Our target is the cell division protein ZapA from a Rhodospirillaceae bacterium: MSKVPPKAESTAHMTTKVGVTLHGREYIVACDPGEERKLTEIVRLVDSKINEIAGKATNVSETRLFMLTCLLLADELIETRKLSVAGRKADEDLMVAAVNHLRDRVTSIAAQIGRA

We start from this antibody Fv, with VH and VL each numbered sequentially: VH: DVQLQESGPSLVKPSQTLSLTCSVTGDSITDSIWSWIRKFPGNRLEYMGYVSQSGTTYYNPSLKSRISITRDTSKNQYYLDLNSVTTEDTATYYCANRHNGYWGQGTLVTVSA VL: DIVLTQSPATLSVTPGNSVSLSCRASQSVEEVLHWYQQKSHESPRLLIKFADELVSGIPSRFSGSGSGTDFTLSINSVETEDFGMYFCQQLSGRIPTFGGGTKLEIK

Predicted structure:
Amino acid sequence: MSKVPPKAESTAHMTTKVGVTLHGREYIVACDPGEERKLTEIVRLVDSKINEIAGKATNVSETRLFMLTCLLLADELIETRKLSVAGRKADEDLMVAAVNHLRDRVTSIAAQIGRA
Amino acid sequence: DVQLQESGPSLVKPSQTLSLTCSVTGDSITDSIWSWIRKFPGNRLEYMGYVSQSGTTYYNPSLKSRISITRDTSKNQYYLDLNSVTTEDTATYYCANRHNGYWGQGTLVTVSA
Amino acid sequence: DIVLTQSPATLSVTPGNSVSLSCRASQSVEEVLHWYQQKSHESPRLLIKFADELVSGIPSRFSGSGSGTDFTLSINSVETEDFGMYFCQQLSGRIPTFGGGTKLEIK
Repeated sequence: MSKVPPKAESTAHMTTKVGVTLHGREYIVACDPGEERKLTEIVRLVDSKINEIAGKATNVSETRLFMLTCLLLADELIETRKLSVAGRKADEDLMVAAVNHLRDRVTSIAAQIGRA
Repeated sequence: DVQLQESGPSLVKPSQTLSLTCSVTGDSITDSIWSWIRKFPGNRLEYMGYVSQSGTTYYNPSLKSRISITRDTSKNQYYLDLNSVTTEDTATYYCANRHNGYWGQGTLVTVSA
Repeated sequence: DIVLTQSPATLSVTPGNSVSLSCRASQSVEEVLHWYQQKSHESPRLLIKFADELVSGIPSRFSGSGSGTDFTLSINSVETEDFGMYFCQQLSGRIPTFGGGTKLEIK
């Protein structure tokens, strides 16, 4: 009976902490090893959209600003789906990851504020 | 490997503008957040401001009316302009990557009449 | 601004002994606190990210702990190369700030 050593895949999903800055606020994100550059590109896209909206809508709360950003990014994702099936899949994977993380942070911030 | 190098004058007269350049190699300037930090005599560090991946700038409120940070993505450089300097602006100026701990070697700038 | 208060200001130690350096924040910074070492005539060197994550290439005798407002950098069995300044930095606020530093010197 031959013994086959375990595949490296048994240790494949170790996460690291990565700091991301969105609209001048720091967030800690768990990131799979090797995905840091992809995360950086996602952050650049989201931060650009946030600051574009912030320039148009003065005196809105951060929660509302992020909510509007989520809606705008989702709308762009829907439009992109109409234009390309293969490209839509790749864009959707990136956008879903960013939106899910932003939603979690917004919910956490709202809970911290609401405790008062 | 990411390397940062500050360049600019070592002596500036009061009321003038201090202008520094940071040259970055080993990373694209649009892929990270880039900072200016200074160290005063007596070992006090002050975070001056940064430019985000999207090109948005954030400044220390104590400097907001005097500070400007810009970047040139084609040269892979970013810049500090500090207006209306006084002798209190004498410090060692560093450029730095915000998250990954890469710093330039620092450049001493003396503000003296 | 979030004020970081480091203590003690100076810490004298005999090589081989262990030390702990304190950093206290004026309000919660969660885990968004970093530790730097700066030796004479050198640029700051990042040791610890996010309160407790040792940076690759930093000796394992360095460790960090804490969350919220109270943070500690520990050095087990201090070596002669460890003497110098140590700064904490927070990135939680709109503008990052640094502590005033702790000088680690030979006893």

Every structure and every change in binding described here is a computed prediction rather than a measurement.

We begin with VL Glu53Tyr + VL Arg94Asp. VL Glu53 only grazes the target's Lys17, while VL Arg94 sits near another positive charge, the target's Arg25. For this mutant, the predicted strength of binding shrinks, so the starting design remains our reference, the best design so far. Reversing the charge near Arg25 looks sensible, but there is no reliable bound structure to explain why the pair loses.

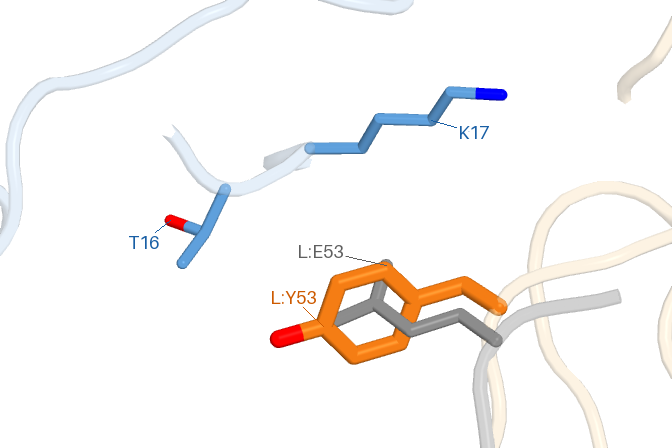
VL Glu53Tyr is shown near Thr16 and Lys17, with the old side chain gray, the new one orange and the target's residues blue. Here and below, any dashes link polar atoms that lie close in one sampled model; the description keeps to bonds found in a majority of the models.

Next comes VH Tyr58Phe + VL Ser92Thr. The tyrosine rests against ZapA's His23 and Gly24 and hydrogen-bonds to the Gly24 backbone, while the serine has no steady partner. The mutant is predicted to perform worse than the reference. Its placement is uncertain, but phenylalanine lacks the hydroxyl, so a lost hydrogen bond may contribute.

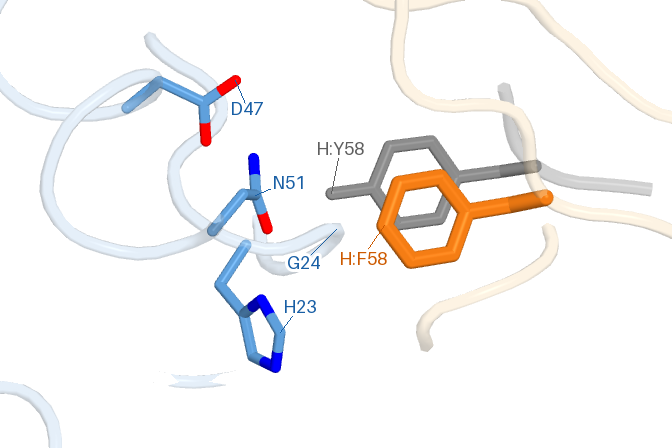
VH Tyr58Phe appears with target His23, Gly24, Asp47 and Asn51.

Now take VH Ser54Tyr + VL Val32Trp + VL Asp52Ile. The serine hydrogen-bonds to target Asp47 and touches Ser48 on the same helix. The valine contacts target Ile28, and the aspartate forms a salt bridge with target Lys17. These substitutions reduce predicted affinity. The new contacts are unclear, though crowding by the large rings and loss of the charge pair are both plausible.

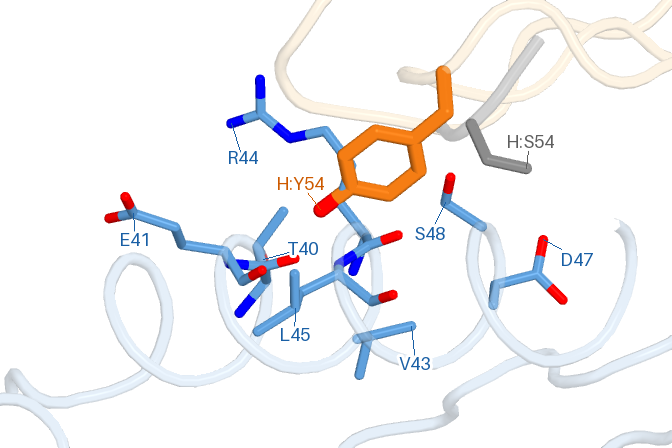
VH Ser54Tyr is laid onto the earlier design's pose, near target Arg44, Asp47 and Ser48.

In VH Ile33Leu + VL Glu31Asp, we change residues that lean on the target's strands, at Thr21 and Ile28 respectively. With these mutations, the modelled complex is weaker. No dependable structure shows why, but notice that conserving chemistry need not conserve fit: leucine branches differently, and aspartate has less reach.

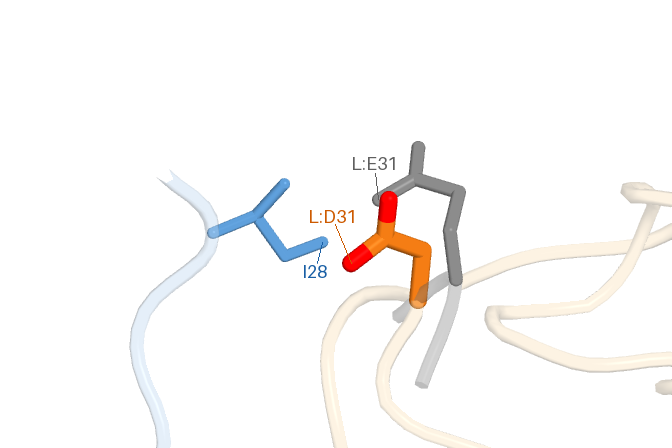
VL Glu31Asp is drawn beside target Ile28.

Consider VH Asp31Ser + VL Glu53Ile + VL Leu91Pro. The aspartate makes salt bridges with target Arg37 and Arg44, the glutamate brushes target Lys17, and the leucine lies against target Glu26. We would expect this mutant to bind more weakly than the reference. Its geometry is unresolved. Serine may give up the salt bridges without offering anything in return, and proline could distort its loop.

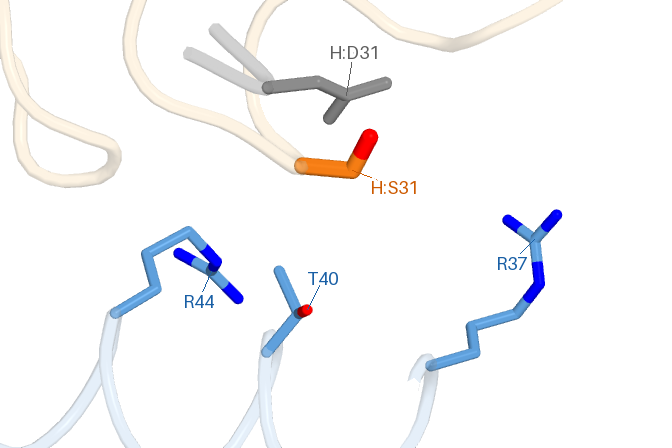
VH Asp31Ser is shown with target Arg37, Thr40 and Arg44.

With VH Ser54Tyr + VH His99Gln, we revisit the serine beside target Asp47 and Ser48. The histidine, in CDR-H3, touches target Gly19 and hydrogen-bonds to target Glu26. The computed outcome for target engagement is a loss, with no trustworthy pose. Both mutants carrying this tyrosine fall behind, which suggests it is too bulky, although neither tests it alone.

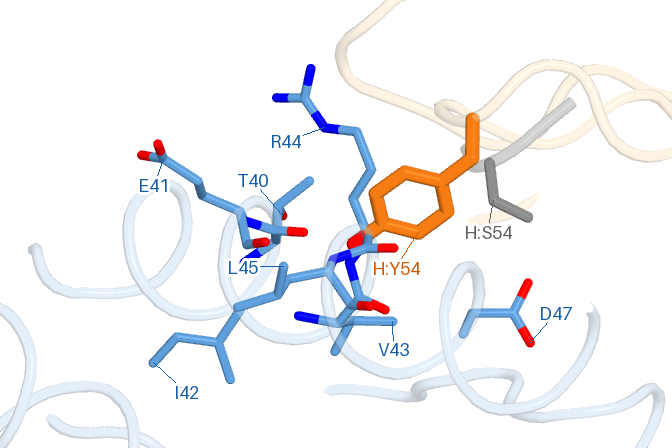
VH Ser54Tyr is superimposed on the earlier design's pose, alongside target Val43, Arg44 and Asp47.

We turn to VH Ile33Met + VL Ser92Thr. The isoleucine contacts target Thr21, and the serine makes no lasting contact. Predicted binding strength drops, and the new contacts cannot be assigned. Methionine, like leucine, lacks a branch next to the backbone, which may matter at VH position 33, but the threonine could equally be responsible.

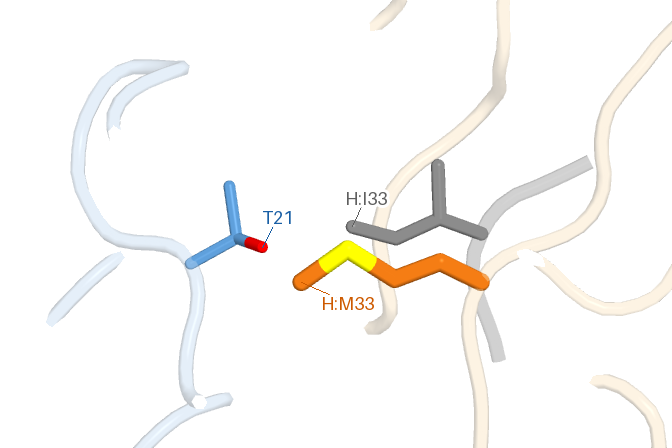
VH Ile33Met appears next to target Thr21.

In VH Gln53Trp + VL Asp52Leu, we replace a glutamine lying against target Arg44 and the aspartate paired with target Lys17. The mutant fares worse than the reference in the prediction. We have no firm structure, but a hydrophobic residue again replaces the lysine's charge partner, which is one likely cost.

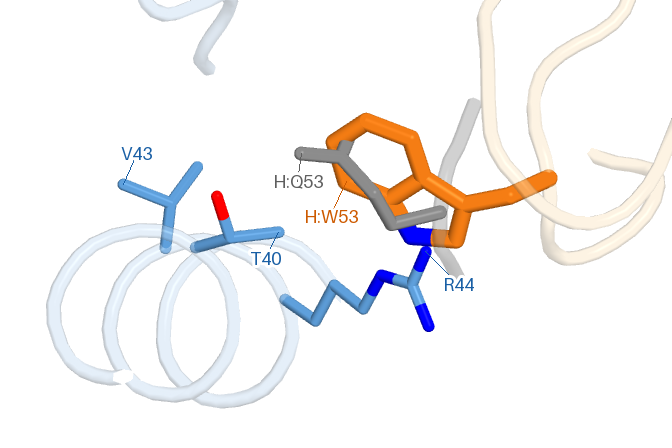
VH Gln53Trp is drawn with target Thr40, Val43 and Arg44.

Next is VH His99Asn + VL Ser92Phe. The histidine spans target Gly19 and Glu26, whereas the serine has no regular contact. These substitutions lower computed affinity. The binding mode is uncertain; asparagine may be too short to stand in for histidine, or phenylalanine too large for its place in CDR-L3.

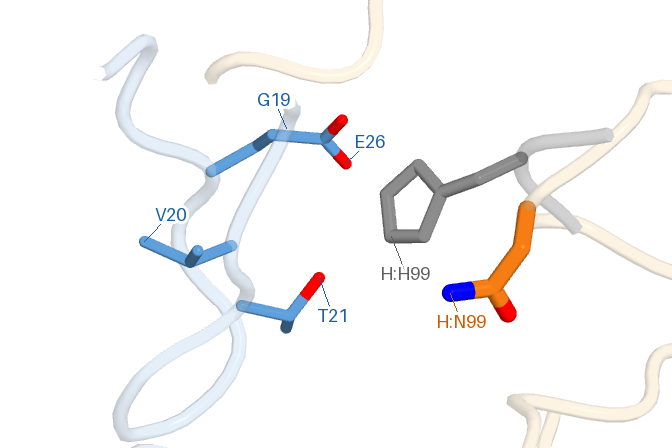
VH His99Asn is shown among target Gly19, Val20, Thr21 and Glu26.

VH His99Phe + VL Phe50Gln + VL Ser92Asn changes that same histidine and serine, together with a phenylalanine covering target Lys17, Val18, Gly19 and Ile28. Once these are introduced, the predicted complex is weaker and has no well-defined arrangement. Glutamine gives up a broad aromatic face, and phenylalanine cannot make histidine's side-chain hydrogen bonds, so either could contribute.

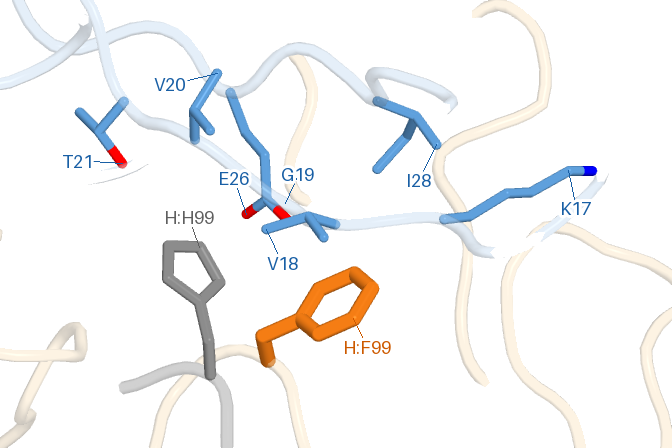
VH His99Phe appears with target Gly19, Thr21, Glu26 and Ile28.

Now consider VH Tyr50Phe + VH Ser54Arg + VH Thr56Glu, all in CDR-H2. The tyrosine touches target Thr21, while the serine and threonine hydrogen-bond to target Asp47 and Asn51, respectively. We would expect weaker binding than with the reference. Without a credible pose, we can only suspect that long, charged side chains fit this helix less well than short hydroxyl-bearing ones.

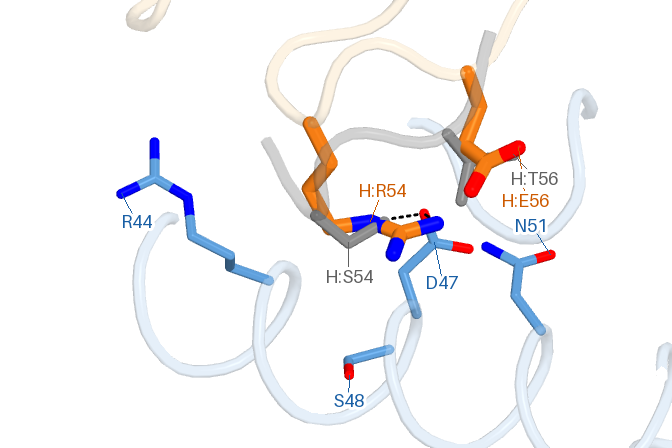
VH Ser54Arg + VH Thr56Glu is shown with target Arg44, Asp47, Ser48 and Asn51.

We move to VL Leu91Asn + VL Arg94Gln, both in CDR-L3. The leucine rests on target Glu26, and the arginine lies close to target Arg25. The predicted outcome for engagement is an improvement, and this mutant becomes the reference.

VL Asn91 still touches Glu26 but now hydrogen-bonds to it, both to the side chain and backbone to backbone. VL Gln94 lies along target His23, Gly24 and Arg25 and bonds to the His23 backbone. Nearby, VL His34 gains a hydrogen bond to Glu26 and VH Tyr50 gains one to the Gly24 backbone, although VH Arg98 loses its salt bridge with Glu26. The pair probably helps by giving an acidic residue a polar partner while removing repulsion between arginines. We cannot divide the credit.

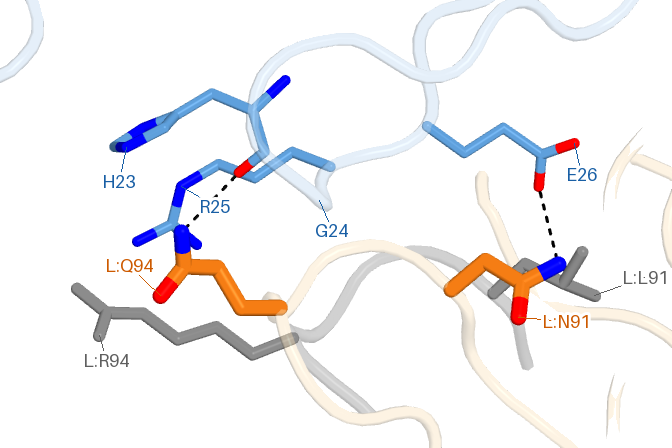
VL Leu91Asn + VL Arg94Gln is drawn with target His23, Gly24, Arg25 and Glu26.

On that background comes VH Asp31Trp + VH Gln53Glu + VL Ser92Gly. In this reference, the aspartate pairs with target Arg37, the glutamine skims target Thr40, Val43 and Arg44, and the serine's backbone hydrogen-bonds to target Arg25. For this mutant, predicted binding strength grows, and we carry all three mutations forward.

VH Trp31 spreads over target Arg37, Thr40 and Glu41, VH Glu53 meets Thr40, and VL Gly92 keeps the backbone bond. VH Ser54 also picks up contact with Arg44. A broad ring against the helix may repay the lost salt bridge in a way that serine could not, although the tryptophan is never tested alone.

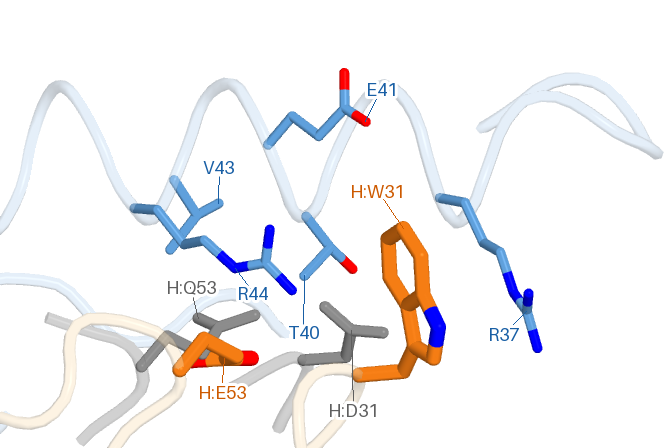
VH Asp31Trp + VH Gln53Glu appears with target Arg37, Thr40, Glu41 and Arg44.

Next we have VH Ile33Val + VH Tyr58Arg. The isoleucine sits against target Thr21, and the tyrosine against target His23 and Gly24. The mutant is predicted to outperform the reference and takes its place.

VH Arg58 keeps the tyrosine's contacts and adds a hydrogen bond to His23. The smaller VH Val33 hardly reaches Thr21, but VH Tyr50 now settles against Thr21 and Gly24. The hydrogen bond to target Asp47 passes from VH Ser54 to VH Thr56, and VL Gln94 loses its bond to the His23 backbone. The gain may come from arginine's long reach and polar tip, from repacking around the valine, or from both.

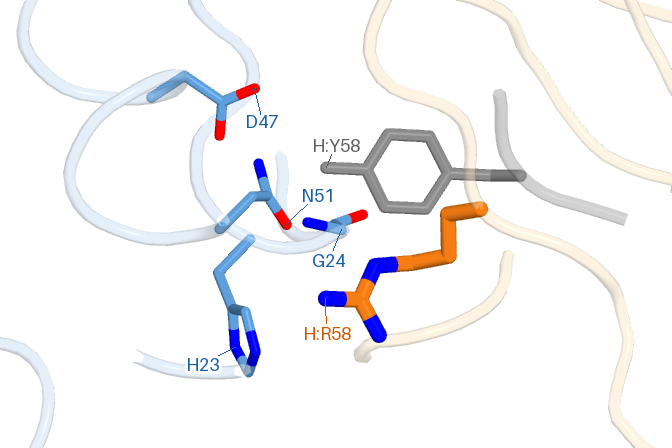
VH Tyr58Arg is shown with target His23, Gly24, Asp47 and Asn51.

Now take VH Thr56Leu + VH Arg98Thr + VL Val32Leu. The threonine hydrogen-bonds to target Asp47 and Asn51, the arginine bonds to the target's Gly24 backbone, and the valine touches target Glu26 and Ile28. These substitutions sharply reduce predicted affinity, so the reference stays. No reliable pose emerges. Still, leucine has no hydroxyl and threonine lacks arginine's reach, so hydrogen bonds may be lost at the target's helix and loop together.

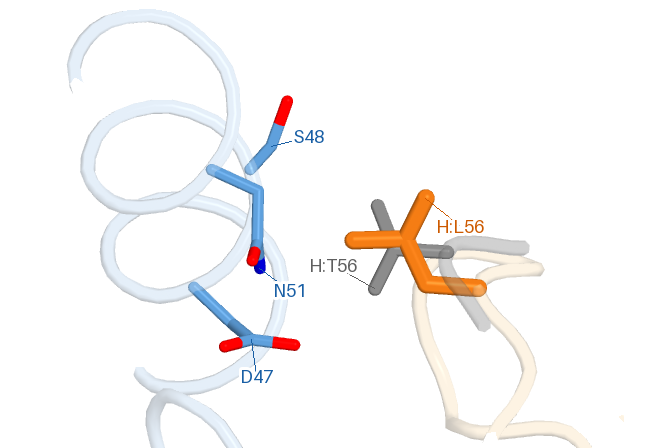
VH Thr56Leu is drawn beside target Asp47, Ser48 and Asn51.

In VH Tyr50Gln + VH Arg58Gly, we replace the tyrosine that covers target Thr21 and bonds to the Gly24 backbone, along with the arginine holding target His23 and Gly24. With these mutations, the modelled complex is weaker. VH Gln50 scarcely reaches Gly24, and VH Gly58 has no persistent contact. VL Gln94 also loses a hydrogen bond to target Glu62. VH Ser52 and VH Ser54 gain bonds to target Asp47, but these apparently cannot offset a looser hold on the target's loop.

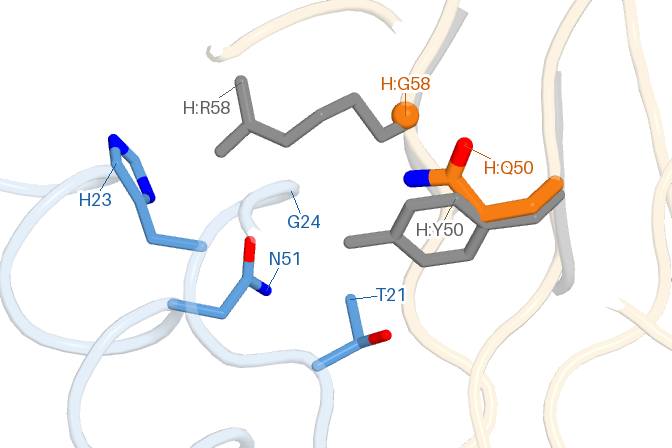
VH Tyr50Gln + VH Arg58Gly appears with target Thr21, His23, Gly24 and Asn51.

Consider VH Arg58Phe + VL Phe50Ser. The arginine hydrogen-bonds to target His23, and the VL phenylalanine lies across target Lys17, Val18, Gly19 and Ile28. We would expect this mutant to bind less tightly than the reference. VH Phe58 finds no stable partner, VL Ser50 retains only Ile28, and VL Gln94 loses a hydrogen bond to His23. Poorer coverage of the strands and lost polar contact with the loop probably both contribute.

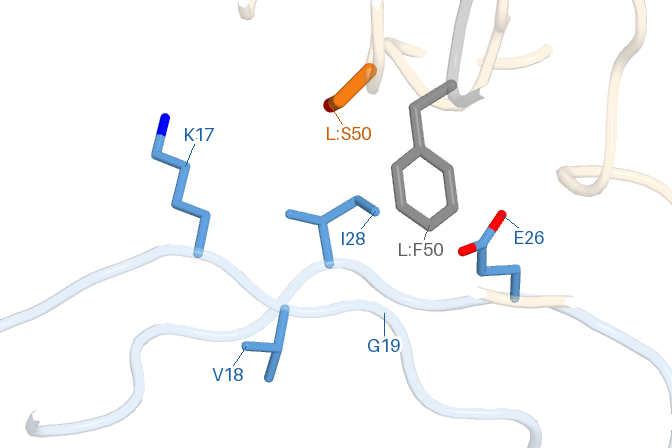
VL Phe50Ser is shown with target Lys17, Val18, Gly19, Glu26 and Ile28.

The best design overall therefore carries VH Asp31Trp + VH Ile33Val + VH Gln53Glu + VH Tyr58Arg + VL Leu91Asn + VL Ser92Gly + VL Arg94Gln. It is predicted to bind far better than the starting design, with moderate confidence in the modelled interface.

Here is its sequence: VH: DVQLQESGPSLVKPSQTLSLTCSVTGDSITWSVWSWIRKFPGNRLEYMGYVSESGTTRYNPSLKSRISITRDTSKNQYYLDLNSVTTEDTATYYCANRHNGYWGQGTLVTVSA VL: DIVLTQSPATLSVTPGNSVSLSCRASQSVEEVLHWYQQKSHESPRLLIKFADELVSGIPSRFSGSGSGTDFTLSINSVETEDFGMYFCQQNGGQIPTFGGGTKLEIK

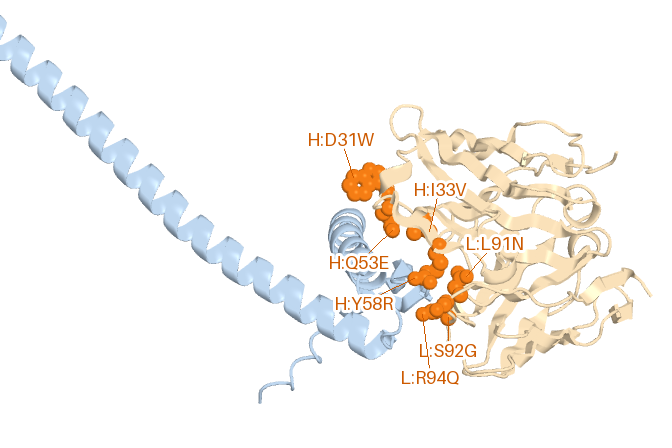
The whole final complex shows the target in pale blue and the binder in pale orange, with side chains that differ from the start as orange spheres.

So what does ZapA want from a binder? The mutations come in groups, so each preference is an inference. Along the target's helix, the predictions favor a broad aromatic residue at VH 31, covering target Arg37, Thr40, Glu41 and Arg44, with VH Glu53 alongside. They also favor small polar residues at VH 54 and VH 56, the latter bonding to target Asp47 and Asn51.

At the target's His23 and Gly24 loop, they favor side chains that combine reach with hydrogen bonding: VH Tyr50, VH Arg58, VH Arg98 and a neutral VL Gln94. On the strands, they favor the aromatic face of VL Phe50, the polar ring of VH His99, and polar partners for target Glu26 in VL Asn91 and VL His34. Compact residues seem to suit VH 33, VL 32 and VL 92.

The predictions argue against bulk at VH 54, a hydrophobic replacement for VL Asp52, and a positive charge beside target Arg25. Avoid trading away the hydrogen bonds to the loop and helix, too: the steepest predicted loss comes when VH Thr56 and VH Arg98 are replaced together with VL Val32.